Student: The target is a PAS domain-containing protein from Marinobacter: MQLLQQKDFKALVDNHPRAIMLSTTEPRIAYVNRMFRAVTGYQADEVLGEAPSLLSSGMHSSEFYQAMWDSIDHQGRWEGLIWNRRKNGETYPQWLTIYPVEHDDRRFYAGVFMDVGDITAGDERLASLAYYDPLTELPNRSLF

The starting nanobody is: EVQLVESGGGLVQAGGSLRLSCVASGIDIGDNNMAWYRQPPGNERDWVATILRKSTAYADSVKGRFTVSRDNAKNTLYLQMNSLEPEDTATYYCWDGWNGIWGQGTLVTVSS

Computed backbone of the complex, before any changes:
């Protein structure tokens, strides 16, 4: 016997304390929750059907994204710090987890993230660890 | 090969106008998220404007003066810059958010 209906699960996702984006395999954004809208500054109707790259700051290389997708393919998820950009143009660090969701022969990608700008604001090492400059291709020395 | 080539920069008096163009090849920009950035002399690259299918967004410093648009028939992104100020002096870059590709830039110099 179901104690919850389908609409109750949607409400749980919409009220989740982290930002959530669900994407098709094309990829196109199919759903965003309330926290996604608060963090990014985008309304749902502005981003539905768009590629998730709209959130990109332009600071990360193609090699960065290739490593991300390799991790998803081999480990079933990627998790890490990424610099993205809000609708108002502000670049900020977000802690992002990406994983596939498979249900009844359908496949989606879930992106779950939080704004960690306050945590990283006074820590240049942490911000540096998350940032990769493709022009120099140098390793981040603060790692070791 | 995706290639973005900006043009339309130059020297202009304060209060004047310029229209920048970014011609894309290797992609159809119609629905793609794209943006303009600028790099003032001796400074970091700053975001200027973004265009999506159903939305545009602008940095506060250019809101009301600049308009981003595109022409799918010409596969071209535009930036209309009005009421230019000396602070708008920068190299302007077109950015393709899908491929992470930058153009080479076009210099805009605004004199007082």
């Amino acid at each position: 016997m179901q104690l919850l209906q389908q609409k109750d699960f949607k409400a749980l996702v919409d009220n989740h304390p982290r930002a959530i984006m669900l994407s098709t395999t094309e990829p196109r954004i199919a759903y965003v929750n309330r926290m996604f809208r608060a963090v990014t500054g985008y309304q749902a109707d502005e981003v539905l059907g768009e590629a998730p790259s709209l959130l990109s700051s332009g600071m990360h290389s193609s090699e960065f994204y290739q490593a991300m997708w390799d991790s998803i393919d081999h480990q079933g998820r990627w998790e890490g710090l990424i610099w993205n950009r809000r609708k108002n143009g502000e670049t900020y660090p977000q802690w992002l987890t990406i994983y596939p969701v498979e249900h009844d022969d359908r496949r989606f990608y879930a992106g779950v993230f939080m704004d960690v700008g306050d945590i990283t604001a006074g820590d240049e090492r942490l911000a540096s660890l998350a940032y990769y400059d493709p022009l120099t291709e140098l390793p981040n020395r603060s790692l070791f | 090969e995706v290639q973005l080539v900006e043009s339309g920069g130059g020297l202009v008096q304060a209060g004047g106008s310029l229209r920048l163009s970014c011609v894309a090849s290797g992609i159809d920009i119609g629905d793609n998220n794209m943006a303009w950035y600028r790099q003032p002399p001796g400074n970091e690259r700053d975001w200027v404007a973004t265009i999506l299918r159903k939305s545009t967004a602008y940095a506060d410093s250019v809101k009301g003066r600049f308009t981003v648009s595109r022409d799918n028939a010409k596969n071209t992104l535009y930036l209309q810059m009005n009421s230019l100020e000396p602070e708008d002096t920068a190299t302007y870059y077109c950015w393709d958010g899908w491929n992470g590709i930058w153009g080479q830039g076009t210099l805009v110099t605004v004199s007082s």

Tutor: All structures and shifts in binding here are predictions, not measurements.

Student: What does T50Q, in the binder's CDR2, do in the first round?

Tutor: It is predicted to strengthen binding greatly and becomes the baseline. The threonine hydrogen-bonds to target Arg85, whereas glutamine bonds to target Tyr42 and the backbone of Leu54, probably thanks to its longer reach. The pose also shifts: binder Trp98 gains target Glu26, while binder Leu52 leaves Tyr42 and binder Ser55 loses its hold on target Glu46.

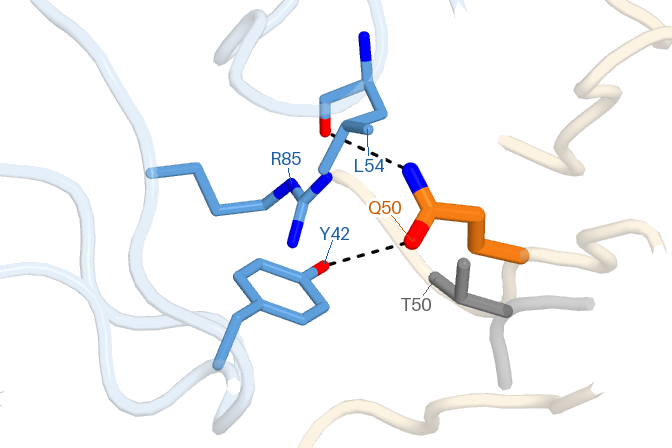
T50Q, with the old side chain gray, the new one orange, and target Tyr42, Leu54 and Arg85 blue. Here and below, any dashes link polar atoms that lie close in one sampled model; some don't hold up in repeat predictions, and the text doesn't count them.

Student: And N33S, in CDR1?

Tutor: It underperforms in silico, so Asn33 stays. Asparagine hydrogen-bonds to target Ser53, but serine only grazes target Glu50 and Leu54, apparently too short to keep that bond.

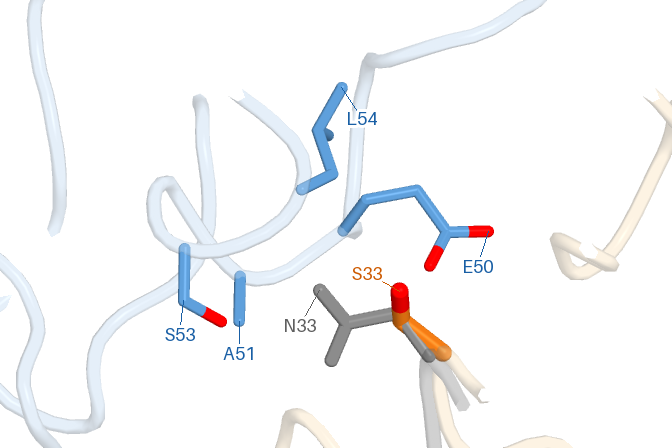
N33S beside target Glu50, Ala51, Ser53 and Leu54.

Student: What about G100V, in CDR3?

Tutor: This change is expected to hurt and is dropped. Glycine has no steady contact, while valine rests against target Arg141 and Ser142. Binder Asn33 also gains packing with target Leu54, and binder Trp102 with target Gly58. These added contacts don't explain the setback.

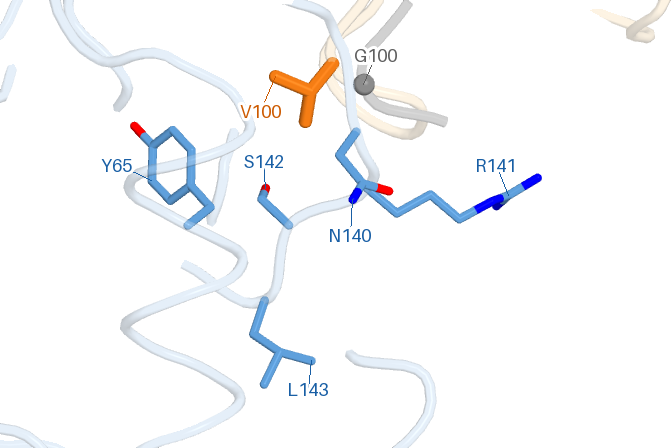
G100V with target Tyr65 and Asn140 through Leu143.

Student: How does G97L, in the same loop, fare?

Tutor: It underperforms badly in silico. Binder Gly97 hydrogen-bonds through its backbone to target Ser53, and with leucine the nanobody cannot be placed reliably. So close an approach may leave no room for a side chain. Glycine stays.

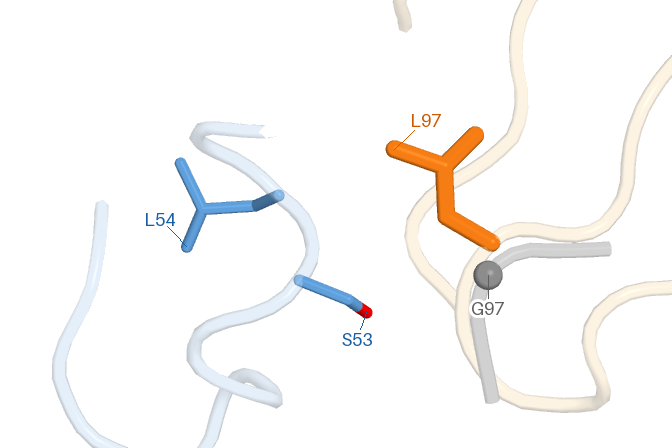
G97L near target Ser53 and Leu54.

Student: What happens with S55T, in CDR2?

Tutor: It is predicted to weaken binding sharply and is discarded. The baseline's serine only brushes target Glu46, yet threonine leaves the binding arrangement uncertain. Its extra methyl may fit poorly, though that faint contact doesn't explain so large an effect.

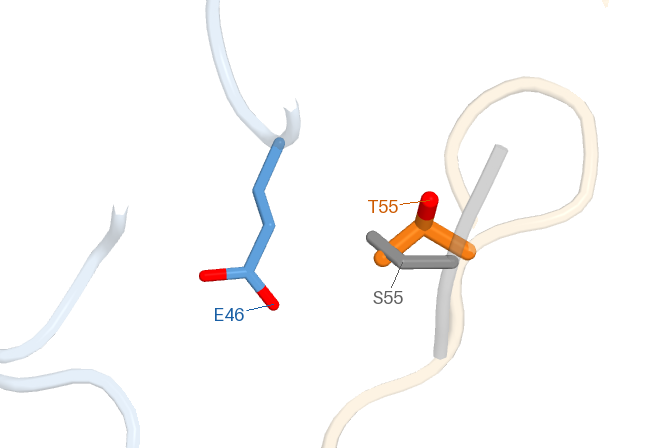
S55T laid onto the baseline pose, near target Glu46.

Student: And R53Y, also in CDR2?

Tutor: That is expected to hurt a great deal, so arginine remains. Although close to the like-charged target Arg28, it forms a salt bridge with target Glu50, hydrogen-bonds to the backbones of target Leu48 and Gly49, and lies against Gly49. Its own backbone also bonds to Glu50. Tyrosine yields no dependable pose, plausibly because a neutral ring cannot replace arginine's charge and hydrogen-bond donors.

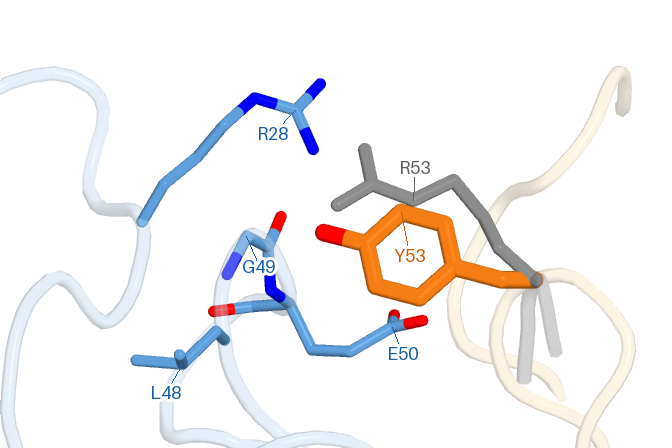
R53Y overlaid on the baseline pose, with target Arg28, Leu48, Gly49 and Glu50.

Student: What does the neighbouring change L52V do?

Tutor: Predicted binding weakens greatly, and Leu52 is kept. Leucine lies against target Glu50, whereas the valine variant finds no clear placement. The shorter side chain may fail to reach the nonpolar stem of that glutamate.

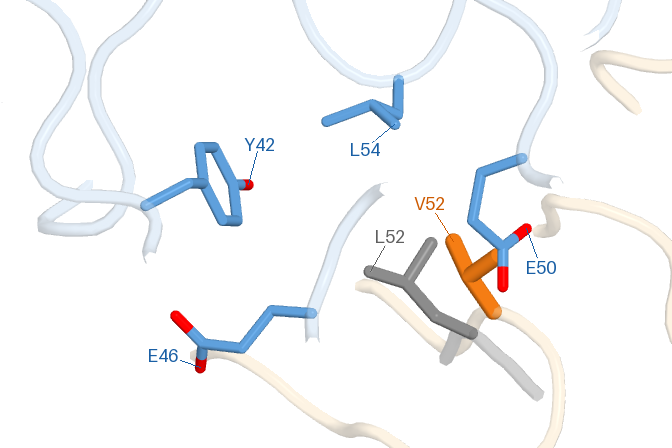
L52V laid onto the baseline pose, with target Tyr42, Glu46, Glu50 and Leu54.

Student: How about N99Q, in CDR3?

Tutor: Predicted binding is essentially unchanged, and the baseline stands. Neither amide makes a lasting target contact, which is probably why the extra length matters little.

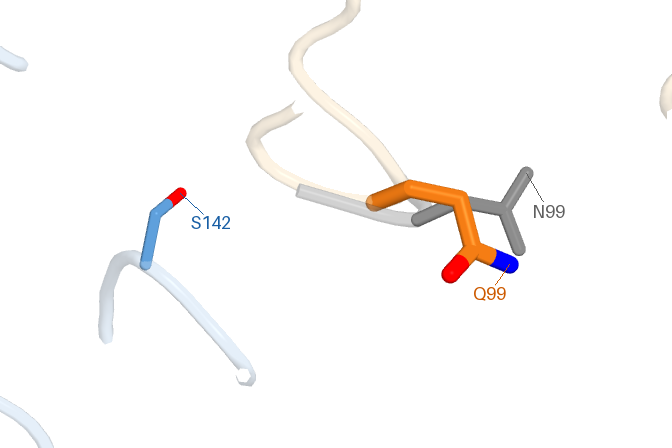
N99Q with target Ser142.

Student: What comes of L52D, in CDR2?

Tutor: It is expected to hurt severely and is set aside. Leucine's packing against target Glu50 gives way to an uncertain pose. Like valine, aspartate lacks leucine's nonpolar reach, and its charge may also repel target Glu46 and Glu50.

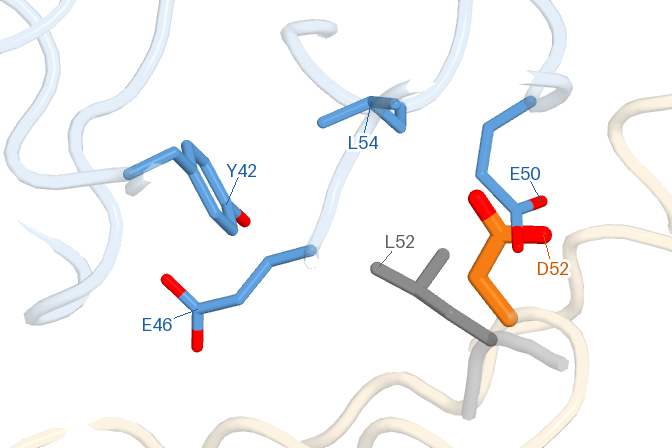
L52D overlaid on the baseline pose, with target Tyr42, Glu46, Glu50 and Leu54.

Student: And W98Y, in CDR3?

Tutor: It outperforms in silico and joins T50Q in the baseline. Tryptophan sits against target Glu26, Pro27, Arg28 and Ala51, and tyrosine keeps all but Pro27. Elsewhere, binder Asn33 packs against target Leu54, binder Leu52 regains target Tyr42, and binder Ser55 recovers its hydrogen bond to target Glu46, though binder Trp95 loses target Ser56. The smaller ring may let the other loops settle more closely.

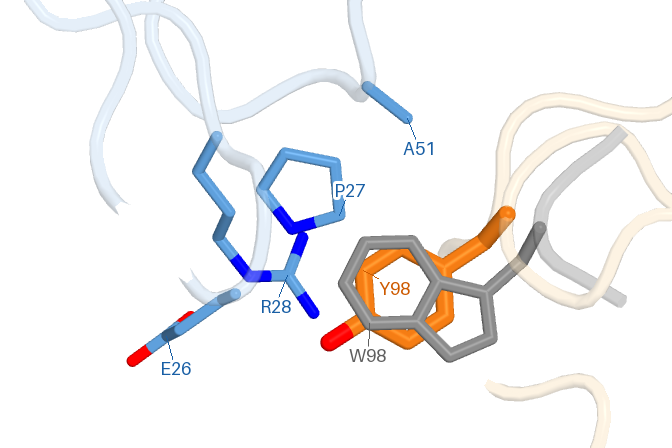
W98Y with target Glu26, Pro27, Arg28 and Ala51.

Student: What does the round with D31S, in CDR1, show?

Tutor: The change is predicted to strengthen binding and is carried forward. Aspartate only skims target Glu50, while serine hydrogen-bonds through its backbone to target Arg28. Binder Gln50 adds packing against target Leu54 and binder Tyr98 bonds to the backbone of target Glu26, although binder Leu52 loses target Tyr42. Removing a negative charge near Glu50 may ease the loop's approach.

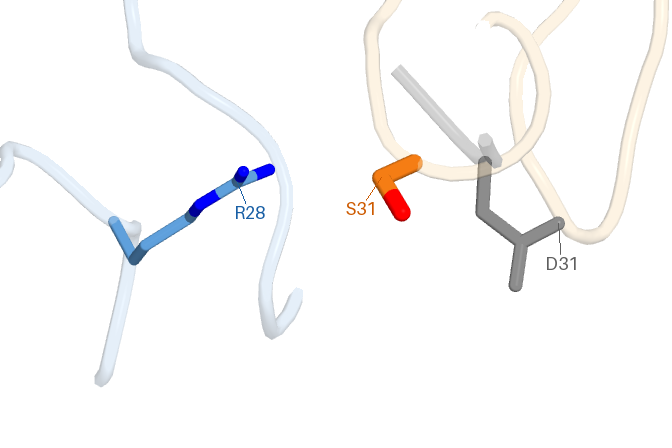
D31S with target Arg28.

Student: How does N33S do on this baseline?

Tutor: It is expected to hurt here too, so asparagine stays. The hydrogen bond to target Ser53 and packing against Leu54 give way to glancing contact with target Glu50 and Leu54. Binder Arg53 is no longer close to target Arg28, but any relief from repulsion seems insufficient.

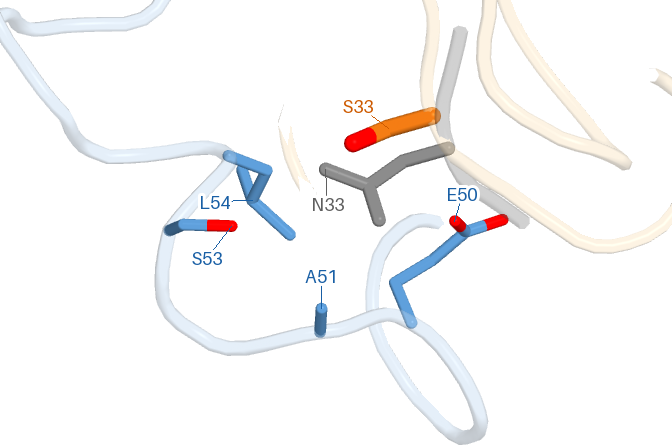
N33S with target Glu50, Ala51, Ser53 and Leu54.

Student: And G100V on this baseline?

Tutor: It underperforms heavily in silico and is left out. Where glycine has no steady partner, valine now meets target Ser62 and Tyr65. Binder Tyr37 gains hydrogen bonds to the backbones of target Ser57 and Gly58, and binder Gln50 switches its bond from target Leu54 to Arg85. Meanwhile, binder Asn33 and Ser55 lose their bonds to target Ser53 and Glu46, respectively. Valine finds different partners in each background, so its new packing may reflect a disturbed fit.

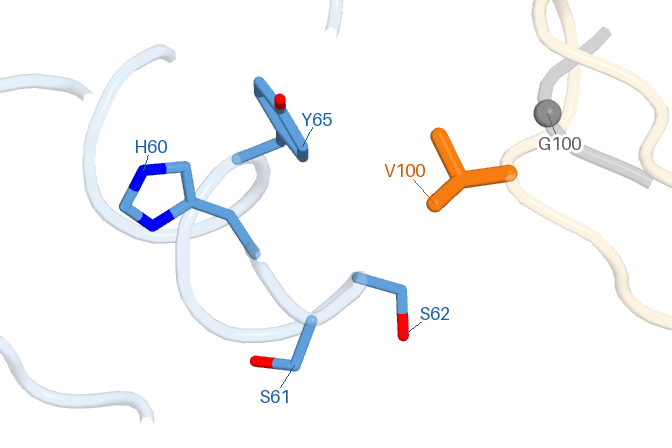
G100V with target His60, Ser61, Ser62 and Tyr65.

Student: What about N33R, in CDR1?

Tutor: It is predicted to weaken binding greatly, and the baseline holds. Asparagine engages target Ser53 and Leu54, but arginine produces no trustworthy pose. Together with the serine results, this suggests a site suited to a medium-sized, neutral polar group.

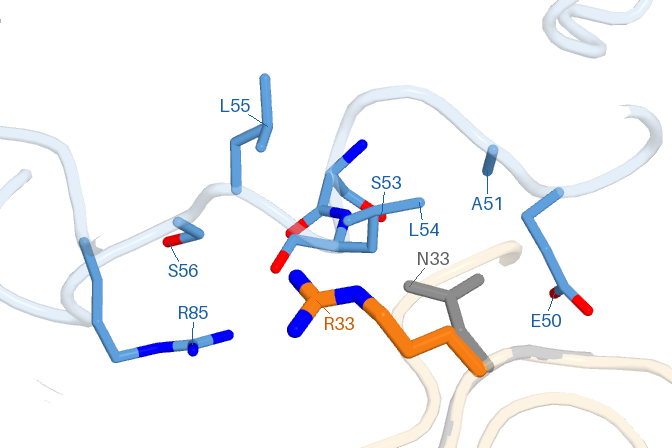
N33R laid onto the baseline pose, with target residues including Glu50, Ser53, Leu54 and Arg85.

Student: And S55R, in CDR2?

Tutor: In silico it underperforms by a wide margin and is not kept. Serine now touches and hydrogen-bonds to target Glu46. Arginine could in principle pair with that acid, yet the complex has no reliable arrangement. As with threonine, added bulk may be the problem.

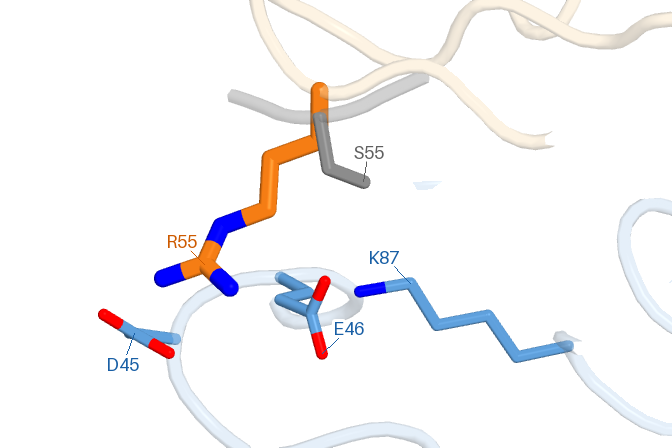
S55R overlaid on the baseline pose, with target Asp45, Glu46 and Lys87.

Student: Which design comes out best overall?

Tutor: D31S/T50Q/W98Y, which far outperforms the start in silico and has a confidently predicted interface: EVQLVESGGGLVQAGGSLRLSCVASGIDIGSNNMAWYRQPPGNERDWVAQILRKSTAYADSVKGRFTVSRDNAKNTLYLQMNSLEPEDTATYYCWDGYNGIWGQGTLVTVSS

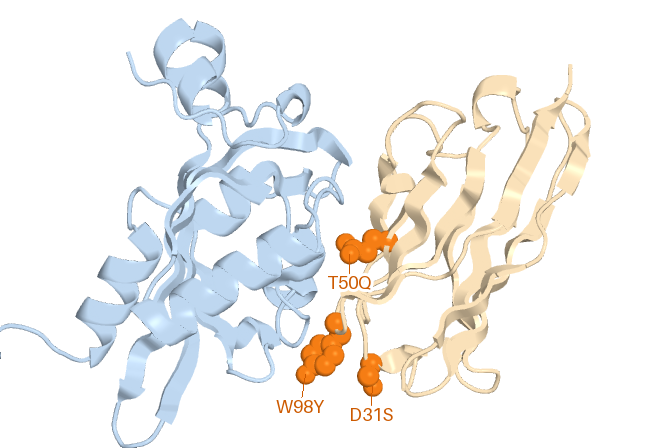
The final complex, with the target pale blue, the binder pale orange and the D31S/T50Q/W98Y side chains as orange spheres.

Student: So what does this target want from a binder?

Tutor: In CDR2, the predictions favor glutamine at 50 to reach target Tyr42 and Leu54, leucine at 52 and positively charged arginine at 53 against target Glu50, and a small serine at 55 for target Glu46. In CDR1, they favor uncharged serine at 31, its backbone meeting target Arg28, and asparagine's amide at 33 for target Ser53. In CDR3, they prefer glycine at 97, also against Ser53, and tyrosine's ring at 98 against target Glu26, Pro27 and Arg28.

Binder Tyr37 and Trp95 add contacts around target Ser56, and binder Trp47 and Ala57 meet the target's Arg85 to Gly89 stretch, though no round tests alternatives there.

The predictions argue against adding bulk at binder positions 55, 97 or 100, shortening or charging Leu52, resizing Asn33, or giving up the Arg53 salt bridge. They favor a close fit with well-placed hydrogen bonds over simply touching more of the target.